# Side-chain recognition in a minibinder interface

The target was the GATA-type transcription activator N-terminal domain-containing protein.

Target sequence: MKRDIQNVPYGYEPPAEQRKGTLIFYDSFERTTDFELAVAAKTAADRRFTKFVLYPLHEETVRRMTREPVQSFYKREERLHEWKRDQGQSFITVENLEGKRKKYTPLDSALRHITDVYPSPYFLYVTPEMANQFAAFSSFEEWIVKLRLILSAAPANIHPRLEKFRHRWDVVGEE

Starting minibinder sequence: GRSPAEVRALRERQAAEAERLIEQHGGVKTPQGQYLNWFLIFLRDNEDDTSEAIAREAEEYFREALRLIQ

Backbone model:
């Protein structure tokens, strides 16, 4: 336990109770605009996350979720680094696990890595489509009780498992 | 319980039916196609697991997807 957040005088750390740990934008970033990146970053800042992590998926991971073609991991990663550089905010990190692996990375493996590397608590920032795809994975119920989701927009259709755990996620702009 | 070969054969039939229904409803971007595609994602996530527990979950999932597209 690297940090304690308490309302009692043990190791009092104002404004520690305002910190939310890590927000992870889990996506392919194939069609993610600079505006959408800015909204996610602003969400991370406004909710006082300590870290904002951009987690680009390897094309083999994307292929397991959709059949849409995507550019190579390295092109999508390069674009994210350029955007990060333009922001000038040190709390933003581009994660390269899937680039190093060069293959399909199951959600369980991605989340174990995230929880090993970044400070808790963990929130995934996801599109409604990705949230539903996360809910389709068999490991979803094990993970959704350990982390929360922030959806980038209201979902039009909701996977039954995502609805079952409605208390574990909100939509950008909701309280 | 069912053998691994029986489970794989069932999944192949379920996947083929889901793919046909997706096409009939106009693709994976339609509401009905989305429900069916989520089922296919579940199958791909579990492609190496031929246990009876996963086979039952796949059957219930497919049944729910079929119900949602009615």
């Amino acid at each position: 336990m690297k940090r304690d957040i308490q309302n009692v005088p043990y190791g009092y750390e104002p404004p520690a109770e305002q910190r939310k740990g890590t927000l992870i934008f889990y996506d392919s970033f194939e069609r993610t605009t600079d505006f959408e990146l800015a909204v996610a970053a602003k969400t991370a800042a406004d909710r006082r996350f300590t870290k904002f992590v951009l987690y680009p998926l390897h094309e083999e991971t994307v292929r397991r979720m959709t059949r849409e073609p995507v550019q190579s991991f390295y092109k999508r990663e390069e674009r994210l680094h350029e955007w990060k550089r333009d922001q000038g905010q040190s709390f933003i990190t581009v994660e390269n696990l899937e680039g190093k692996r060069k293959k399909y990375t199951p959600l369980d493996s991605a989340l174990r890595h995230i929880t090993d590397v970044y400070p808790s608590p963990y929130f995934l920032y996801v599109t409604p489509e990705m949230a539903n795809q996360f809910a389709a994975f068999s490991s979803f119920e094990e993970w959704i009780v350990k982390l929360r989701l922030i959806l980038s927009a209201a979902p039009a259709n909701i996977h039954p498992r995502l609805e079952k755990f409605r208390h574990r996620w909100d939509v950008v702009g909701e309280e | 319980g069912r053998s691994p070969a029986e489970v794989r054969a069932l999944r192949e039939r379920q996947a083929a039916e889901a793919e046909r229904l997706i096409e009939q409803h106009g693709g994976v971007k339609t509401p009905q196609g989305q429900y069916l595609n989520w089922f296919l994602i579940f199958l791909r996530d579990n492609e190496d697991d031929t246990s009876e527990a996963i086979a039952r979950e796949a059957e219930e999932y497919f049944r729910e997807a079929l119900r949602l597209i009615q």

All structures and outcomes below are computed predictions, plausible but untested by measurement.

## The end of helix 2 and its neighbours

The first mutant was N37R/D45E, and modelled binding dropped sharply from the baseline, initially the starting design. The binder's Asp45 had rested against target Phe137 and hydrogen-bonded to Ser138, including its backbone, while binder Asn37 had no regular partner. The mutant could not be placed reliably, so its contacts offered no explanation.

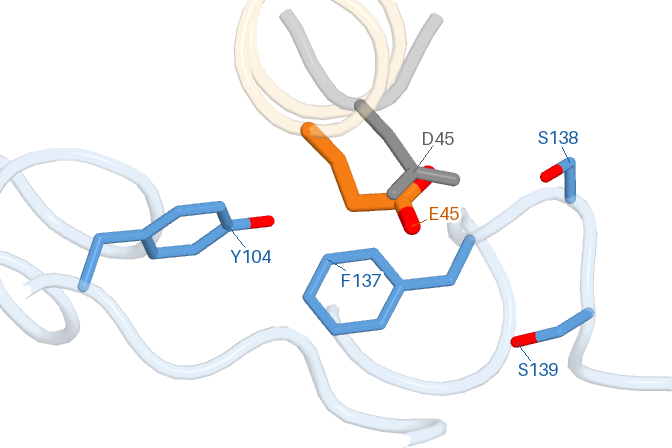
D45E beside target Tyr104, Phe137 and Ser138, with the old side chain gray, the new one orange and target residues blue. The close-ups each come from a single predicted structure, whose polar contacts are dashed; the text counts only contacts that most of the models share.

The predicted grip of D45E/E57K was tighter than before, and it became the baseline. Glu45, longer by a methylene, kept the aspartate's interactions and also pressed against target Ser138. Lys57 gave up a salt bridge to target Arg161, which the binder's Glu64 took over, and binder Tyr61 left target His159. A better fit of the acid may have helped, but neither change was tested alone.

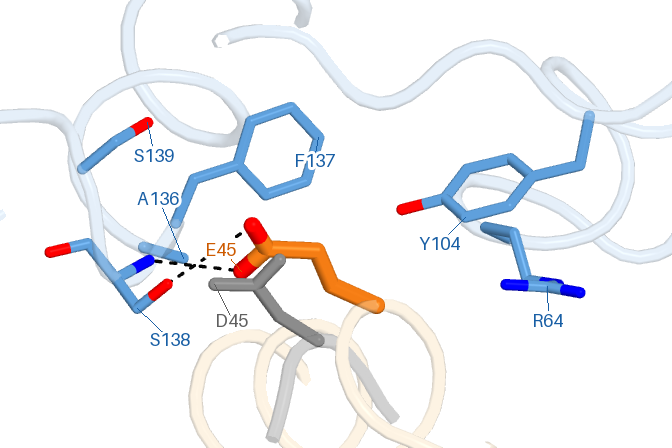
D45E with target Ala136, Phe137, Ser138 and Ser139.

R44W/A65V was predicted to be highly detrimental to binding. The binder's Arg44 had hydrogen-bonded to the backbone of target Arg64; tryptophan lost that bond and lay against Arg64, Tyr104 and Phe137. Binder Trp38 and Phe42 parted from target Asn157 and Ser138, respectively. Position 65, on helix 3, had no lasting target contact in either form, so any effect of valine was probably indirect.

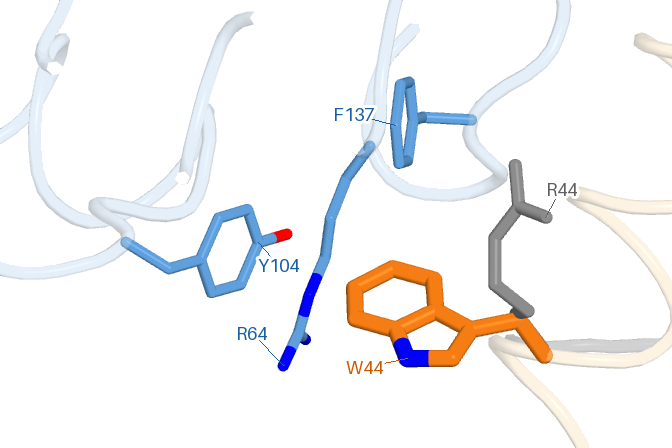
R44W with target Arg64, Tyr104 and Phe137, the old binder laid onto the new pose.

## Polar positions along helix 2

After Y35Q/N37R, the binder showed a loss in computed affinity. Tyr35 had leaned on and hydrogen-bonded to target Asn157, whereas Gln35 only grazed target Pro160. Arg37 gained a salt bridge to target Glu129 and a hydrogen bond to the Met65 backbone, but binder Arg44 lost its bond to target Arg64. The new polar contacts may have come at the expense of existing ones.

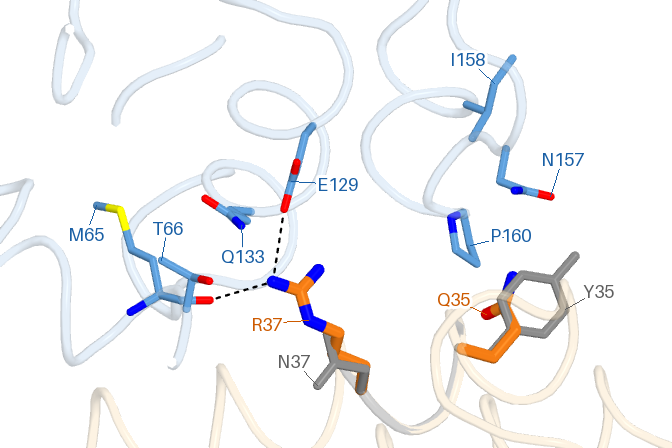
Y35Q/N37R with target Met65, Glu129, Asn157 and Pro160.

When R44K/E45P was tried, modelled binding fell steeply, and no dependable complex emerged. Proline cannot reproduce the hydrogen bonds of a carboxylate with target Ser138, and it tends to disrupt helices. That was a plausible cause, although the lysine's part could not be separated.

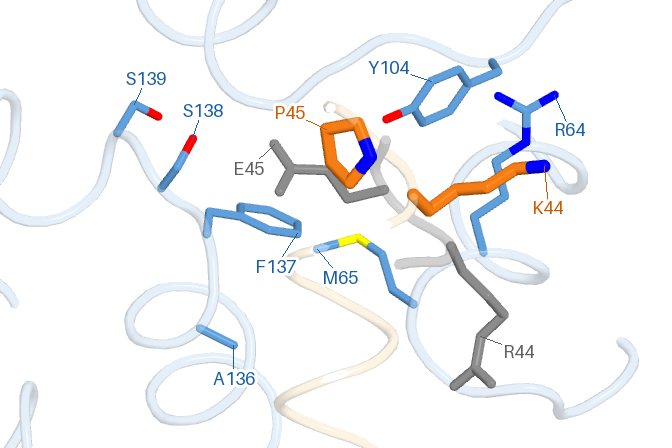
R44K/E45P with target Arg64, Met65, Phe137 and Ser138.

The E19R/E45N mutant's predicted hold was far looser than the baseline's. Reversing the charge at position 19, on helix 1, removed a salt bridge to target Arg67. Asn45 still touched target Phe137 and made a backbone hydrogen bond with Tyr104, but no longer bonded to Ser138. Either missing acid could have mattered.

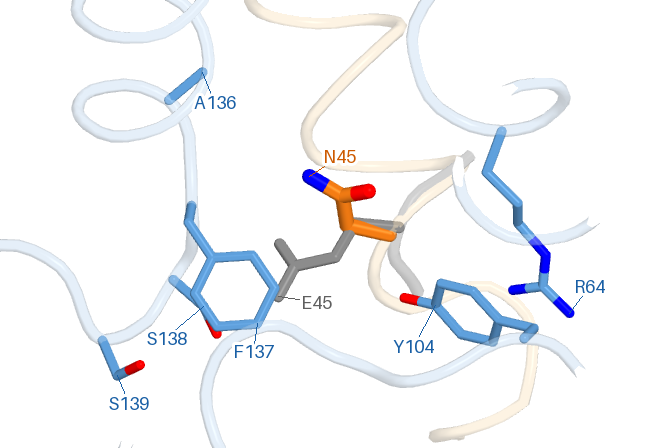
E45N with target Tyr104, Phe137 and Ser138.

Y35Q alone was predicted to benefit binding, and it was carried forward. Glutamine exchanged the tyrosine's contacts with target Asn157 for packing against Pro160, perhaps fitting that surface more easily than a rigid ring. This also implicated Arg37 in the loss seen with Y35Q/N37R, despite its added salt bridge.

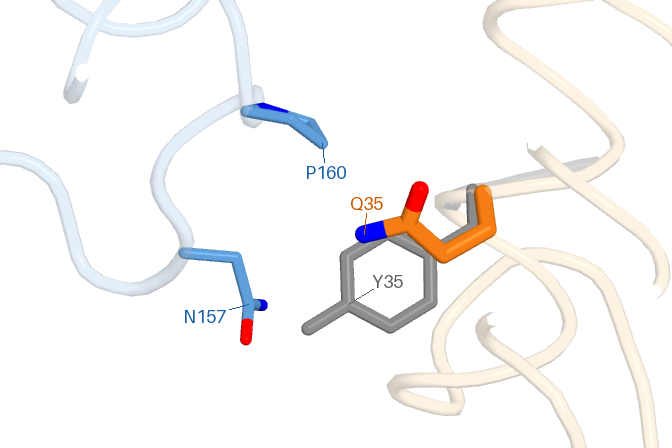
Y35Q with target Asn157 and Pro160.

R44Y/E45D brought a large loss in computed affinity relative to the new baseline. Tyr44 lay against target Arg64 without arginine's hydrogen bond. The shorter Asp45 retained target Phe137 and Ser138 but lost a backbone hydrogen bond with Tyr104. In the adjoining binder loop, Glu47 stopped packing against target Arg64 and Asp48 lost its salt bridge to it, suggesting that this end of the interface had loosened.

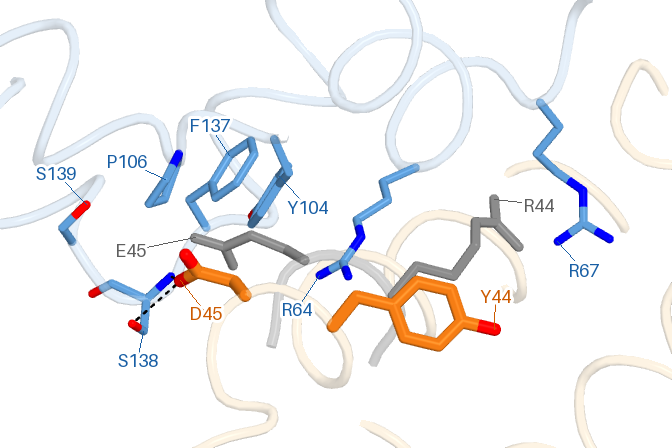
R44Y/E45D with target Arg64, Tyr104, Phe137 and Ser138.

With Q35M, binding dropped in the model. Methionine met target Pro160 just as glutamine had, so the contacts did not explain the difference. A more hydrophobic side chain was no advantage here.

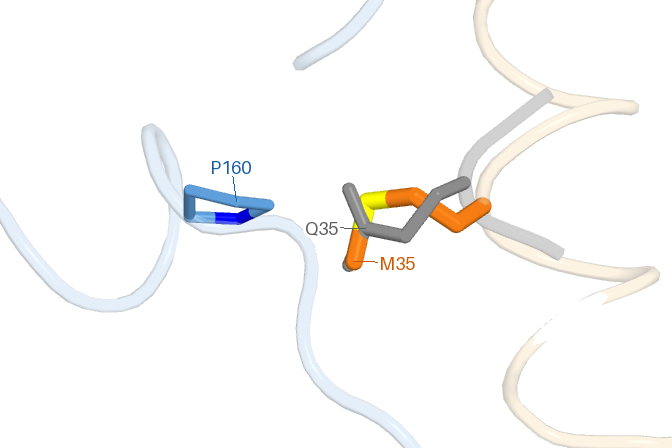
Q35M with target Pro160.

## The middle of helix 2 and the adjoining loop

The predicted grip of I41S was looser than before. The binder's Ile41 had sat against target Ala136 and Phe137; serine abandoned both and hydrogen-bonded to target Gln133. A small hydroxyl group, which water can satisfy equally well, probably could not repay the lost nonpolar burial.

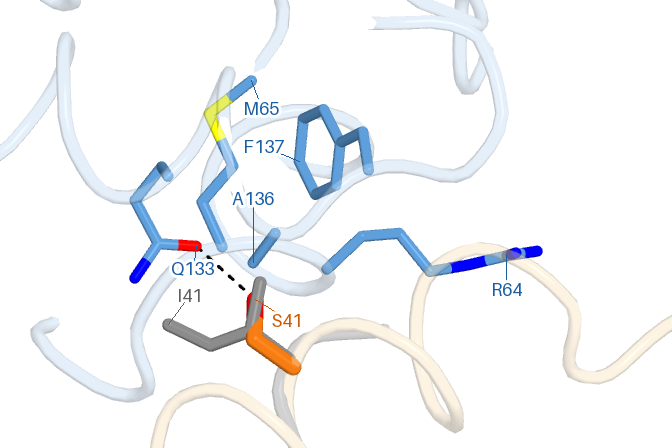
I41S with target Gln133, Ala136 and Phe137.

R44W/N46S was computed to be beneficial for binding and became the baseline. Trp44 spread across target Arg64, Met65, Thr66 and Arg67, with a backbone hydrogen bond to Arg64. The change also removed a positive charge near Arg67, although binder Glu19 lost its salt bridge there. Ser46, like the asparagine, merely brushed target Ser138, while binder Gln34 engaged target Asn157.

Broader packing and less repulsion offered a reasonable explanation, but tryptophan was never tested alone. Its different placement and poor outcome in R44W/A65V suggested that its value depended on the rest of the sequence.

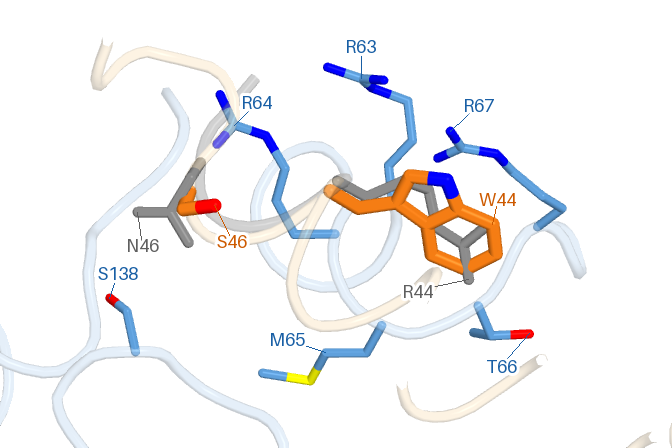
R44W/N46S with target Arg64, Met65, Thr66, Arg67 and Ser138.

After W44H/E47W, predicted affinity was much lower. The smaller His44 scarcely reached target Arg64. Trp47 found no stable partner, whereas Glu47 had formed salt bridges with target Arg63 and Arg64. The mutant thus surrendered both packing and charge pairing along this basic stretch, and new polar contacts elsewhere apparently did not compensate.

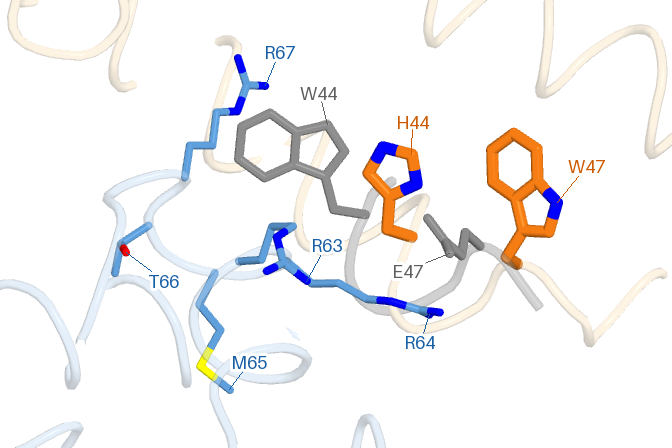
W44H/E47W with the target stretch from Arg63 to Arg67.

## Packing positions on helices 2 and 3

Y61I/L68A was tried next, and modelled binding fell markedly. On helix 3, Ile61 kept only a trace of the tyrosine's packing against target Arg161, and Ala68 lost the leucine's faint contact with target Pro160. Binder Trp38 and Trp44 also lost target Pro160 and Met65, respectively, so the larger side chains may have helped to seat helix 2.

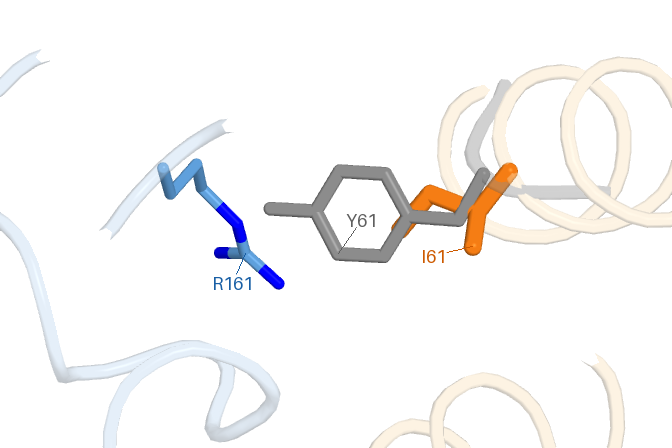
Y61I with target Arg161.

The I41K/F42H mutant's computed hold was far weaker, and its position on the target was uncertain. Ile41 had contacted target Met65, Ala136 and Phe137, and binder Phe42 had rested on target Ser138. Burying a lysine in the nonpolar patch would presumably have been costly, although histidine may also have contributed.

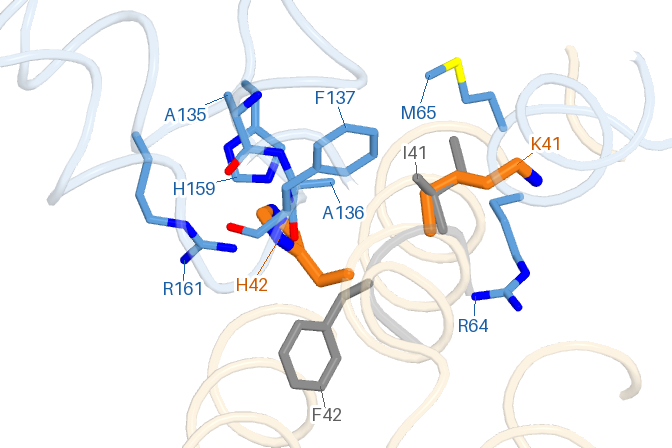
I41K/F42H laid onto the earlier design's pose, with target Met65, Ala136, Phe137 and His159.

I41F/K57Y was predicted to be detrimental to binding. Phe41 kept the isoleucine's partners and added target Arg64. Tyr57 traded the lysine's hydrogen bond to the backbone of target Ser138 for packing and hydrogen bonds with Glu141 and Arg161. However, binder Trp38 lost target Ile158 and Pro160, hinting that the added bulk had displaced a useful anchor.

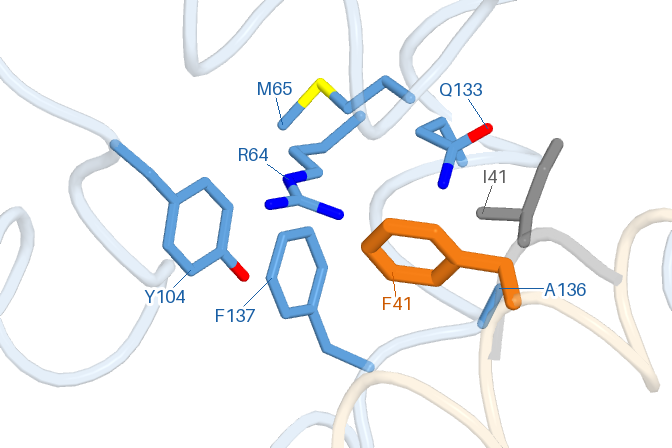
I41F with target Arg64, Met65, Ala136 and Phe137.

## The interface as a whole

The best design was the baseline established by R44W/N46S. It carried Y35Q/R44W/D45E/N46S/E57K and was predicted to bind far better than the start, with a confidently modelled interface.

Final sequence: GRSPAEVRALRERQAAEAERLIEQHGGVKTPQGQQLNWFLIFLWESEDDTSEAIARKAEEYFREALRLIQ

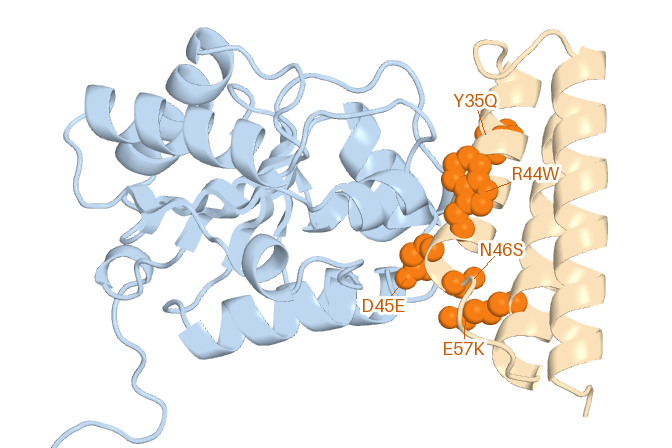
The final complex, with the target pale blue, the binder pale orange and side chains that differ from the start as orange spheres.

The predictions favored a nonpolar face on helix 2. Binder Trp38 lay against target Asn132 and Asn157 through Pro160, Ile41 against target Met65, Ala136 and Phe137, and Phe42 against target Ser138. Binder Trp44, accompanied by Ser46, covered target Arg64 through Arg67. On helix 3, the aromatic Tyr61 met target Arg161.

Around this face they favored well-placed polar groups on the binder: Glu45 for target Ser138, Glu47 and Asp48 for the target's Arg63 and Arg64 patch, and Glu64 for target Arg161. Binder Gln34 bonded to target Asn157, and glutamine was preferred to tyrosine or methionine at position 35.

The clearest changes to avoid were serine at binder position 41 and arginine at 37. Paired changes also argued, less directly, against lysine or phenylalanine at 41, removing the acids at 45 or 47, and shrinking 44, 61 or 68. New contacts often brought no predicted gain when established ones were lost alongside them.